Side-chain changes in a minibinder against a DUF1508 protein

The target is a DUF1508 domain-containing protein from Pasteurellaceae.

Target sequence: MNNPYQLTGYTYNGKGTLLGTFDKHGQAVAEMRSRKVDPQNVYVDFRIAKVYQYQINCFNDKGELAKCGIYQTKAQADLAYQTLKAQYKTVEMAHIGGLGDE

Starting binder sequence: NLPPLSKKQFRSILNILSKQTADLRKATKKAKSLKEVTVINKQLVTVRRQLRDGAARYKGGAGLEKMADRLHDEIIDGFIDLNARLDEIKAAQ

This is the structural model for those sequences.
Amino acid sequence: MNNPYQLTGYTYNGKGTLLGTFDKHGQAVAEMRSRKVDPQNVYVDFRIAKVYQYQINCFNDKGELAKCGIYQTKAQADLAYQTLKAQYKTVEMAHIGGLGDE
Amino acid sequence: NLPPLSKKQFRSILNILSKQTADLRKATKKAKSLKEVTVINKQLVTVRRQLRDGAARYKGGAGLEKMADRLHDEIIDGFIDLNARLDEIKAAQ
């Protein structure tokens, strides 16, 4: 099960802390709302973002895109890459993480 | 090392890329061939690269991270749209 929605909390100094990952957007919203009313909450702002870290593009013998996959973890991407290399002429993988990732 | 972007410059880039992403997602829904989807994919890859490069050069602090994050989300949704459209085109053939 992919949990593509990340909830990030920010303190006054602007540093982001990962607070959780969720399958559905509404689950992330519920967690955010729960934290906003918690008297122990230290976060002044929140972000919910859909995060995938790897892209795999597969091309047929004519050079046409035949499959485009987005994967959350390296392990998922590596498994998919090996499977897809057996099925397509050209398979390209890219790390696409969050902004500022390599 | 490339020069840093101002807040105004990066906001302008984000607006341009956001428009391009929206247009590409609309084009994906209308694409009828693998060739069309291939062209759209290449364009969306370029948009993602330009966002990443712009974000790396912008040192201006808070104020644009939410806008950049929303654009990143839209780009990811664009790639998801492309895969779904590929499946539709292949099923129709």

All structures and binding outcomes described here come from computation, not from experiment.

The starting binder serves as the current lead, and the first design mutates it at two sites on helix 3, F79M and L86E. The result is a large predicted loss. In the lead, Phe79 rests against the target's Gln55, Cys68 and Ile70, while Leu86 lies along the target's Leu65, Ala66 and Lys67. The variant cannot be placed reliably. Losing a flat ring and putting a charge into a packed site could both contribute.

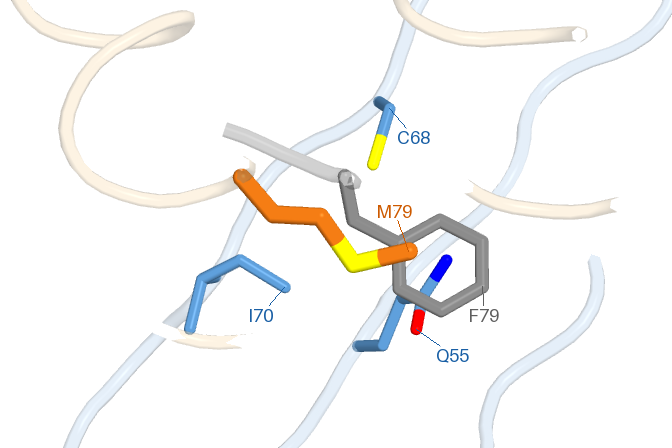
F79M beside target Gln55, Cys68 and Ile70, with the old side chain in gray, the new one in orange and target residues in blue. Here and below, any dashes link polar atoms that lie close in one sampled model; only those that persist from model to model count as bonds in the text.

The next design combines D73T and N83R, and predicted binding is essentially unchanged. Binder Asp73 hydrogen-bonds to the backbone of target Lys50, whereas Thr73 bonds to target Arg47. Arg83 still touches target Cys68 but lacks the backbone hydrogen bond of Asn83. Salt bridges to the target's Arg47 and Lys50 disappear, perhaps offset by new hydrogen bonds to its Tyr10 and Gly16. Neither mutation is kept.

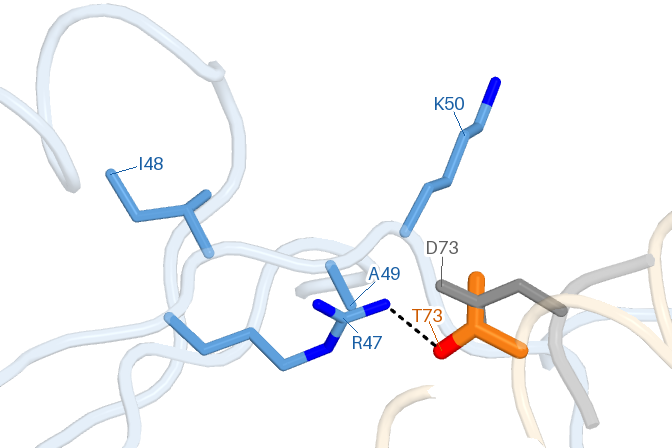
D73T with target residues Arg47 through Lys50.

L34K, on helix 2, is predicted to diminish binding. Binder Leu34 packs against target Glu64, so a lysine might seem well placed for a salt bridge, yet the model finds no dependable arrangement for this complex. Leucine's nonpolar packing appears to be worth more here than an opposite charge.

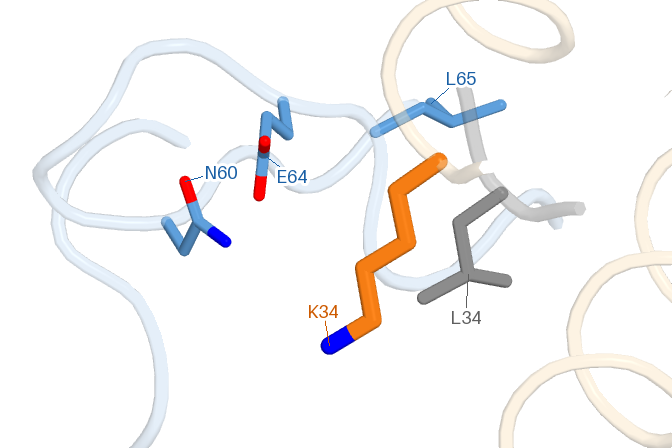
L34K near target Asn60, Glu64 and Leu65.

A design carrying L34A and D73I underperforms in silico. The short Ala34 only grazes target Glu64 and Leu65. Ile73 meets target Ala49, but its side chain cannot replace the hydrogen bond from Asp73 to the target's Lys50 backbone. A new bond between binder His72 and the backbone of target Ile96 apparently does not make up the difference.

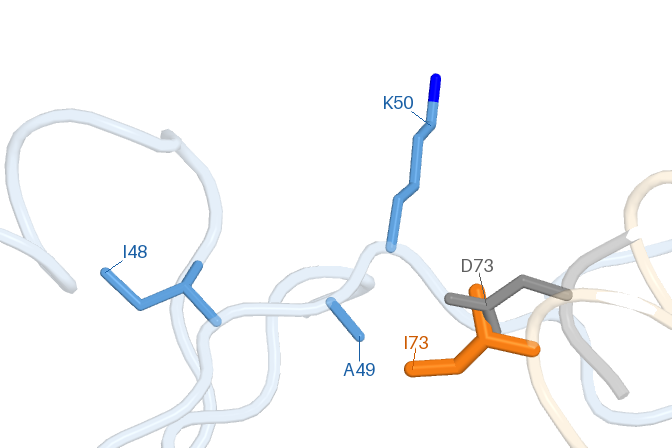
D73I alongside target Ile48, Ala49 and Lys50.

Together, T38L and E65D are predicted to destabilize the complex severely. Binder Thr38 sits against target Glu64 and Leu65 and hydrogen-bonds to the latter's backbone, while binder Glu65 only brushes target Arg47. No trustworthy binding mode emerges for the variant. The loss of threonine's hydroxyl is a plausible cause, although the paired mutations cannot be separated.

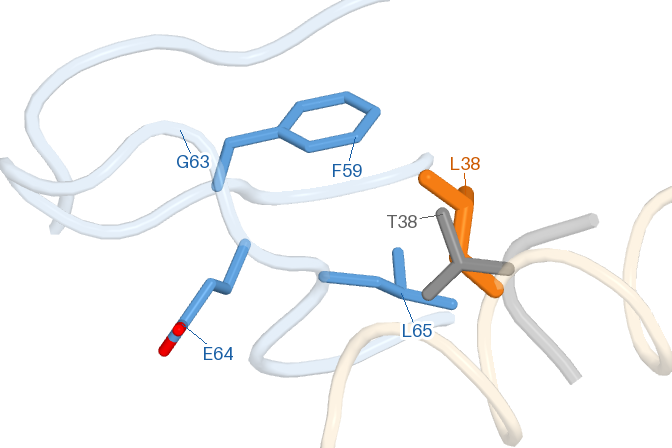
T38L with target Phe59, Gly63, Glu64 and Leu65.

With T38N and N83V, the binder is less likely to bind, by the model. Both original residues hydrogen-bond to the target backbone, at Leu65 and Cys68 respectively. Valine has no polar side-chain group, and asparagine holds its own farther out than threonine does. Both bonds may therefore suffer, but the variant's placement is too uncertain to show this.

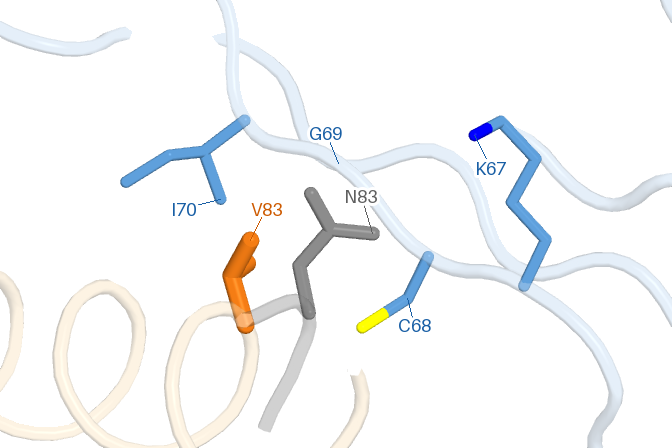
N83V beside target residues Lys67 through Ile70.

The mutations A68F and I76L, both on helix 3, give a large predicted loss. In the lead, Ala68 lies just within reach of target Leu99, and Ile76 packs against target Lys50 and Tyr52. A bulky ring may not fit at the first site, and leucine's different branching may disturb the second. Without a well-defined complex, both explanations remain conjecture.

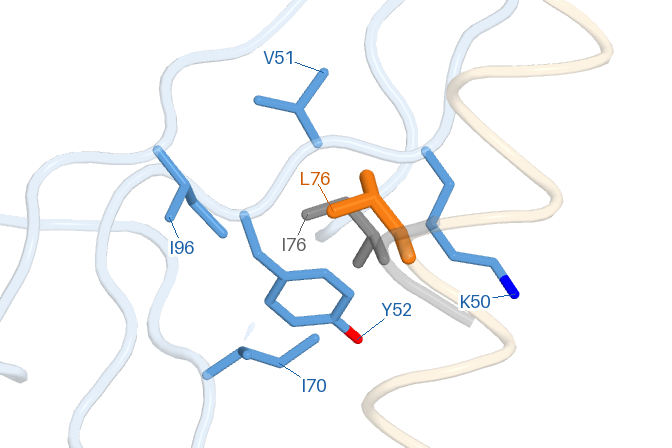
I76L among target Lys50, Tyr52, Ile70 and Ile96.

Pairing T38K with N83V is predicted to diminish binding sharply. The same backbone hydrogen bonds to target Leu65 and Cys68 are at stake, and the binder again has no settled position. This design differs from the T38N and N83V pair only at binder position 38, so its steeper drop suggests that a long, charged lysine suits this target loop even less than asparagine does.

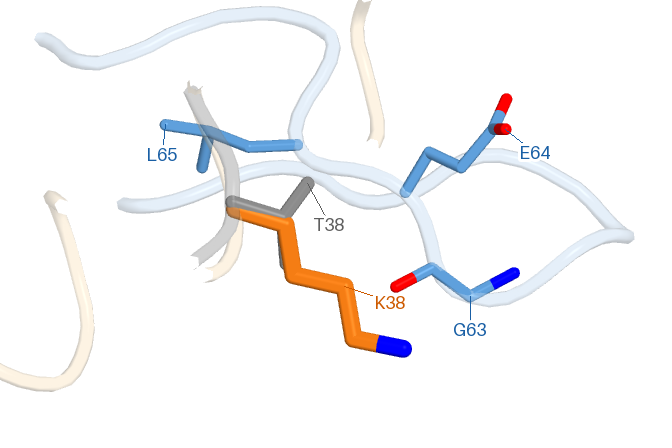
T38K, overlaid on the earlier design's pose, with target Gly63, Glu64 and Leu65.

The single mutation V37Y leaves the binder far less likely to bind, by the model. Val37, on helix 2, makes only glancing contact with target Leu65, and the tyrosine variant yields no convincing complex. So light a contact does not explain the result, though the much larger ring may crowd its surroundings.

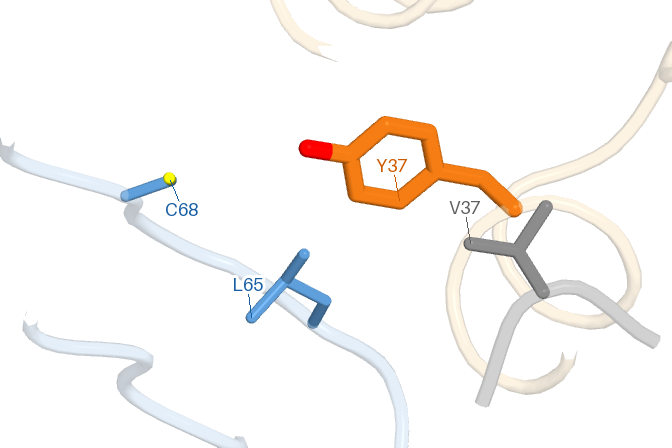
V37Y next to target Leu65 and Cys68.

A design with L34G and T38Y underperforms badly in silico. Glycine removes the side chain that rests on target Glu64 and tends to loosen helices. Tyrosine puts a large ring where the compact Thr38 reaches the backbone of target Leu65. The new contacts cannot be assigned, but either mutation could weaken the hold of helix 2 on this loop.

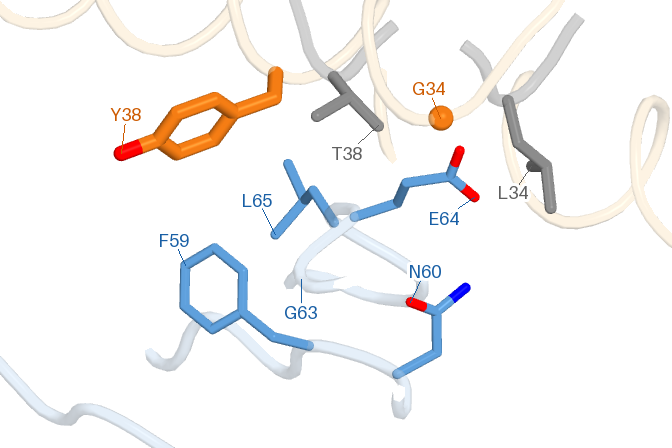
T38Y and L34G with target Phe59, Asn60, Glu64 and Leu65.

Introducing A55G and N83Q brings a predicted loss. Binder Gln83 preserves both the packing and the backbone hydrogen bond at target Cys68, although binder Phe79 loses touch with that residue. On helix 2, Gly55 scarcely reaches target Leu99, against which Ala55 packs. The missing methyl group and the longer amide may each carry a cost, despite a new hydrogen bond from binder Arg52 to the backbone of target Asp101.

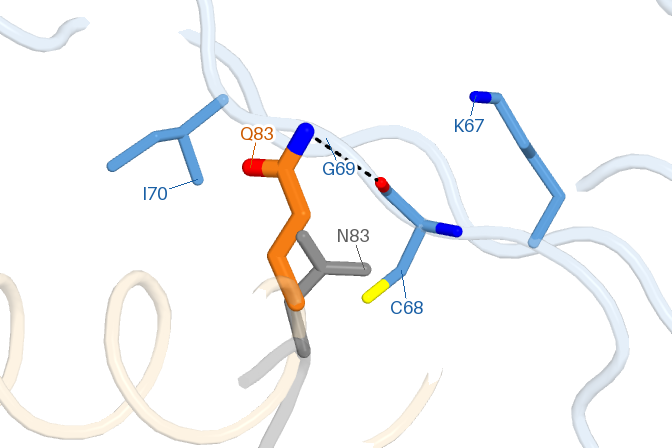
N83Q with target Lys67, Cys68, Gly69 and Ile70.

D69N leaves predicted binding about level. Binder Asp69 forms a salt bridge with target Arg47, and the neutral Asn69 keeps that partner through packing and a backbone hydrogen bond. Binder Asp73 meanwhile releases target Lys50. The charge at binder position 69 thus seems dispensable, but the current lead stays in place.

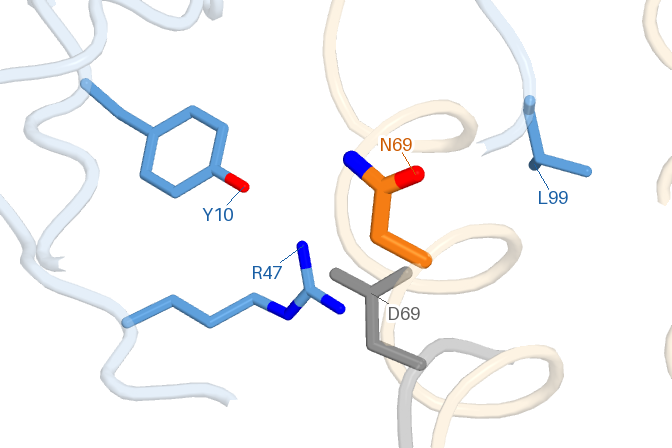
D69N near target Tyr10, Arg47 and Leu99.

L82I, on helix 3, is predicted to boost binding. Leu82 has no consistent contact with the target, whereas Ile82 packs against target Cys68, a strand residue that binder Phe79 and Asn83 also meet in the starting design. Moving the side-chain branch closer to the backbone probably fills this spot more snugly. The design becomes the current lead.

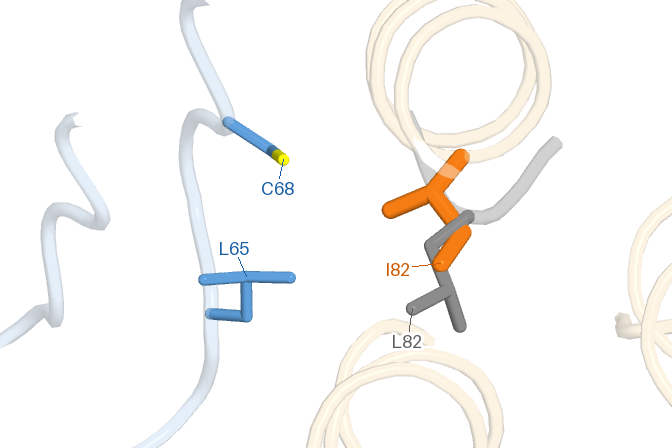
L82I beside target Leu65 and Cys68.

Adding D77A and F79N to this lead produces a large predicted loss. Alanine cannot form the salt bridge that Asp77 makes with target Lys50, and the small, polar asparagine is a poor substitute for a ring spanning target Gln55, Cys68 and Ile70. The model cannot dock the variant with any certainty. As in the first design, Phe79 is implicated without being tested alone.

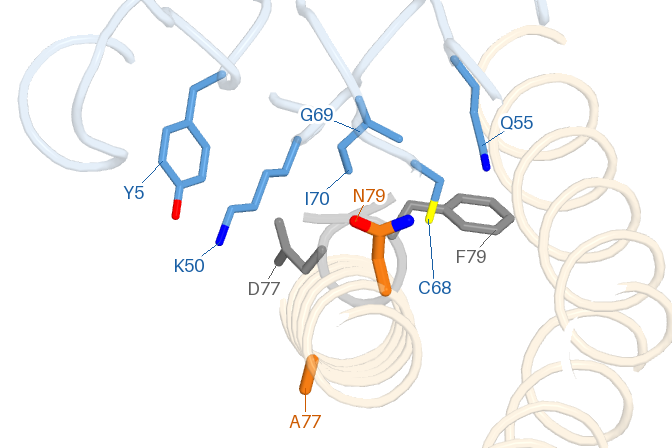
F79N and D77A with target Lys50, Gln55, Cys68 and Ile70.

The combination of T38K and D69M is predicted to destabilize the complex greatly. It removes both the hydroxyl of Thr38, a residue that bonds to the backbone of target Leu65, and the carboxylate that pairs with target Arg47, and no clear interface remains. Since D69N is tolerated and T38K features in another large loss, suspicion falls mainly on the lysine, though methionine may contribute.

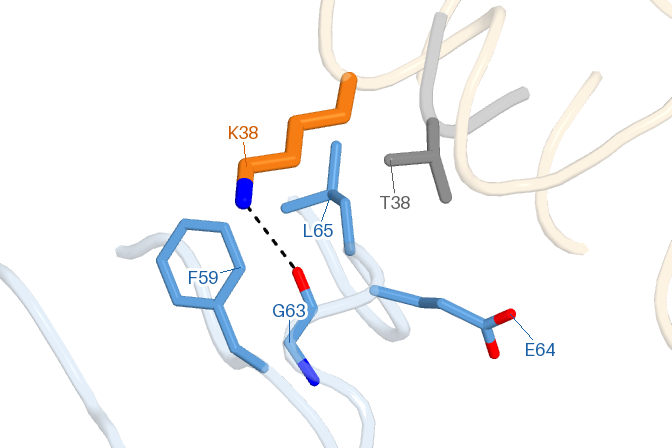
T38K among target Phe59, Gly63, Glu64 and Leu65.

E65M and K66I, neighbors on helix 3, yield a predicted gain. In the current lead, Glu65 forms a salt bridge with target Arg47, and Lys66 has no persistent partner. Met65 and Ile66 both pack against that arginine. Binder Ala62 also settles onto target Tyr10 and Asp45, and binder Ile76 reaches target Ile70. Arginine offers a hydrocarbon stem and a flat face as well as a charge, which may explain why nonpolar neighbors suit it. Both mutations are carried forward.

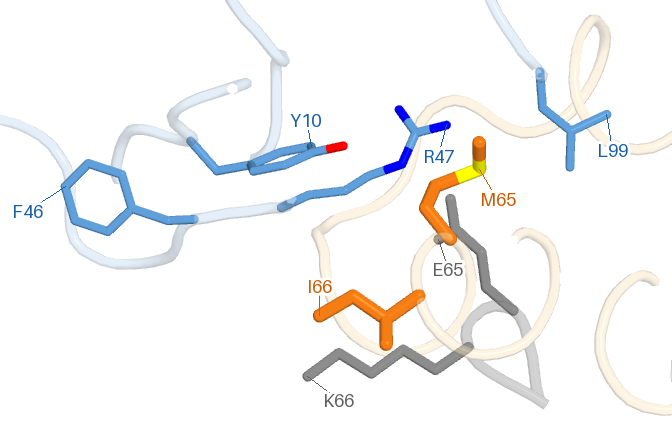
E65M and K66I with target Tyr10, Phe46, Arg47 and Leu99.

The design that adds A62G and F79I underperforms the current lead in silico. Gly62 gives up alanine's contacts with target Tyr10 and Asp45, and Ile79 retains target Gln55 and Ile70 but not Cys68. Binder Met65 and Ile66 also come away from target Arg47. Although new hydrogen bonds form to the target's Gln55 and Lys50, the pattern suggests that helix 3 sits less closely, and the mutations are dropped.

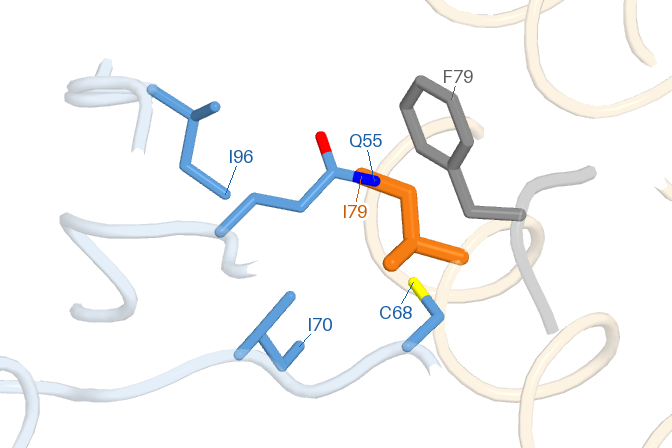
F79I near target Gln55, Cys68, Ile70 and Ile96.

N41F and I80M together are predicted to stabilize the complex. On helix 2, Asn41 packs only against target Leu65, but Phe41 spreads across target Asn57, Phe59, Leu65 and Cys68, a largely nonpolar patch that should suit a ring. Met80 rests on target Ile70, which Ile80 hardly reaches. Binder Arg48 trades packing on target Ile96 for a hydrogen bond to target Gln55, and binder Arg52 bonds to the target backbone at Gly97 and Gly98. Either mutation may be responsible, and both are kept.

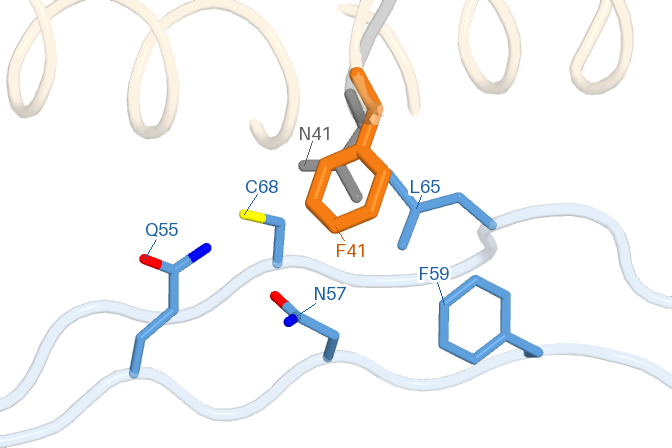
N41F with target Gln55, Asn57, Phe59, Leu65 and Cys68.

This design is the best of the series. It carries N41F, E65M, K66I, I80M and L82I, far outperforms the starting binder in silico, and has a confidently predicted interface.

Final binder sequence: NLPPLSKKQFRSILNILSKQTADLRKATKKAKSLKEVTVIFKQLVTVRRQLRDGAARYKGGAGLMIMADRLHDEIIDGFMDINARLDEIKAAQ

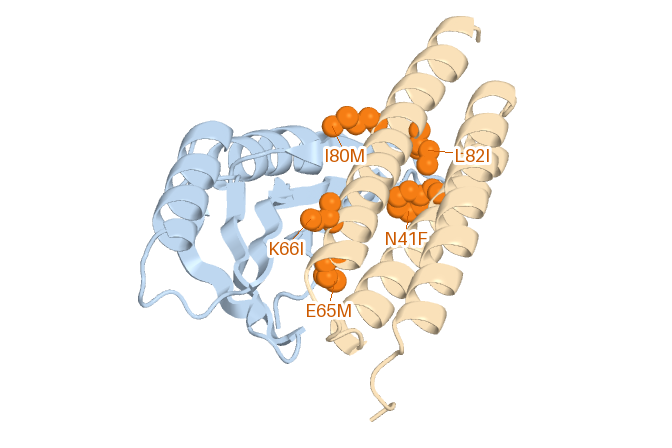
The whole final complex, with the target in pale blue, the binder in pale orange and the side chains that differ from the start as orange spheres.

The predictions favor a binder that covers the target surface around Leu65, Cys68 and Ile70 with nonpolar side chains: aromatic rings at binder positions 41 and 79, supported by Ile76, Met80, Ile82 and Leu86. Around target Arg47 they favor the nonpolar pair Met65 and Ile66, with either aspartate or asparagine tolerated at binder position 69. The binder's Leu34 covers target Glu64, its Leu51 and Ala55 meet target Leu99, and its Ala62 fits against target Tyr10 and Asp45. Polar residues fit where the target offers its backbone, as it does to binder Thr38, Arg52 and Asn83, although the last can change without an evident penalty in one pairing.

The same predictions argue against lysine at binder position 34 and tyrosine at 37. With less certainty, because the evidence comes from paired mutations, they also discourage replacing the binder's Thr38 or Phe79, placing a charge at position 86 or a large ring at 68, and introducing glycine on the contacting faces of its helices.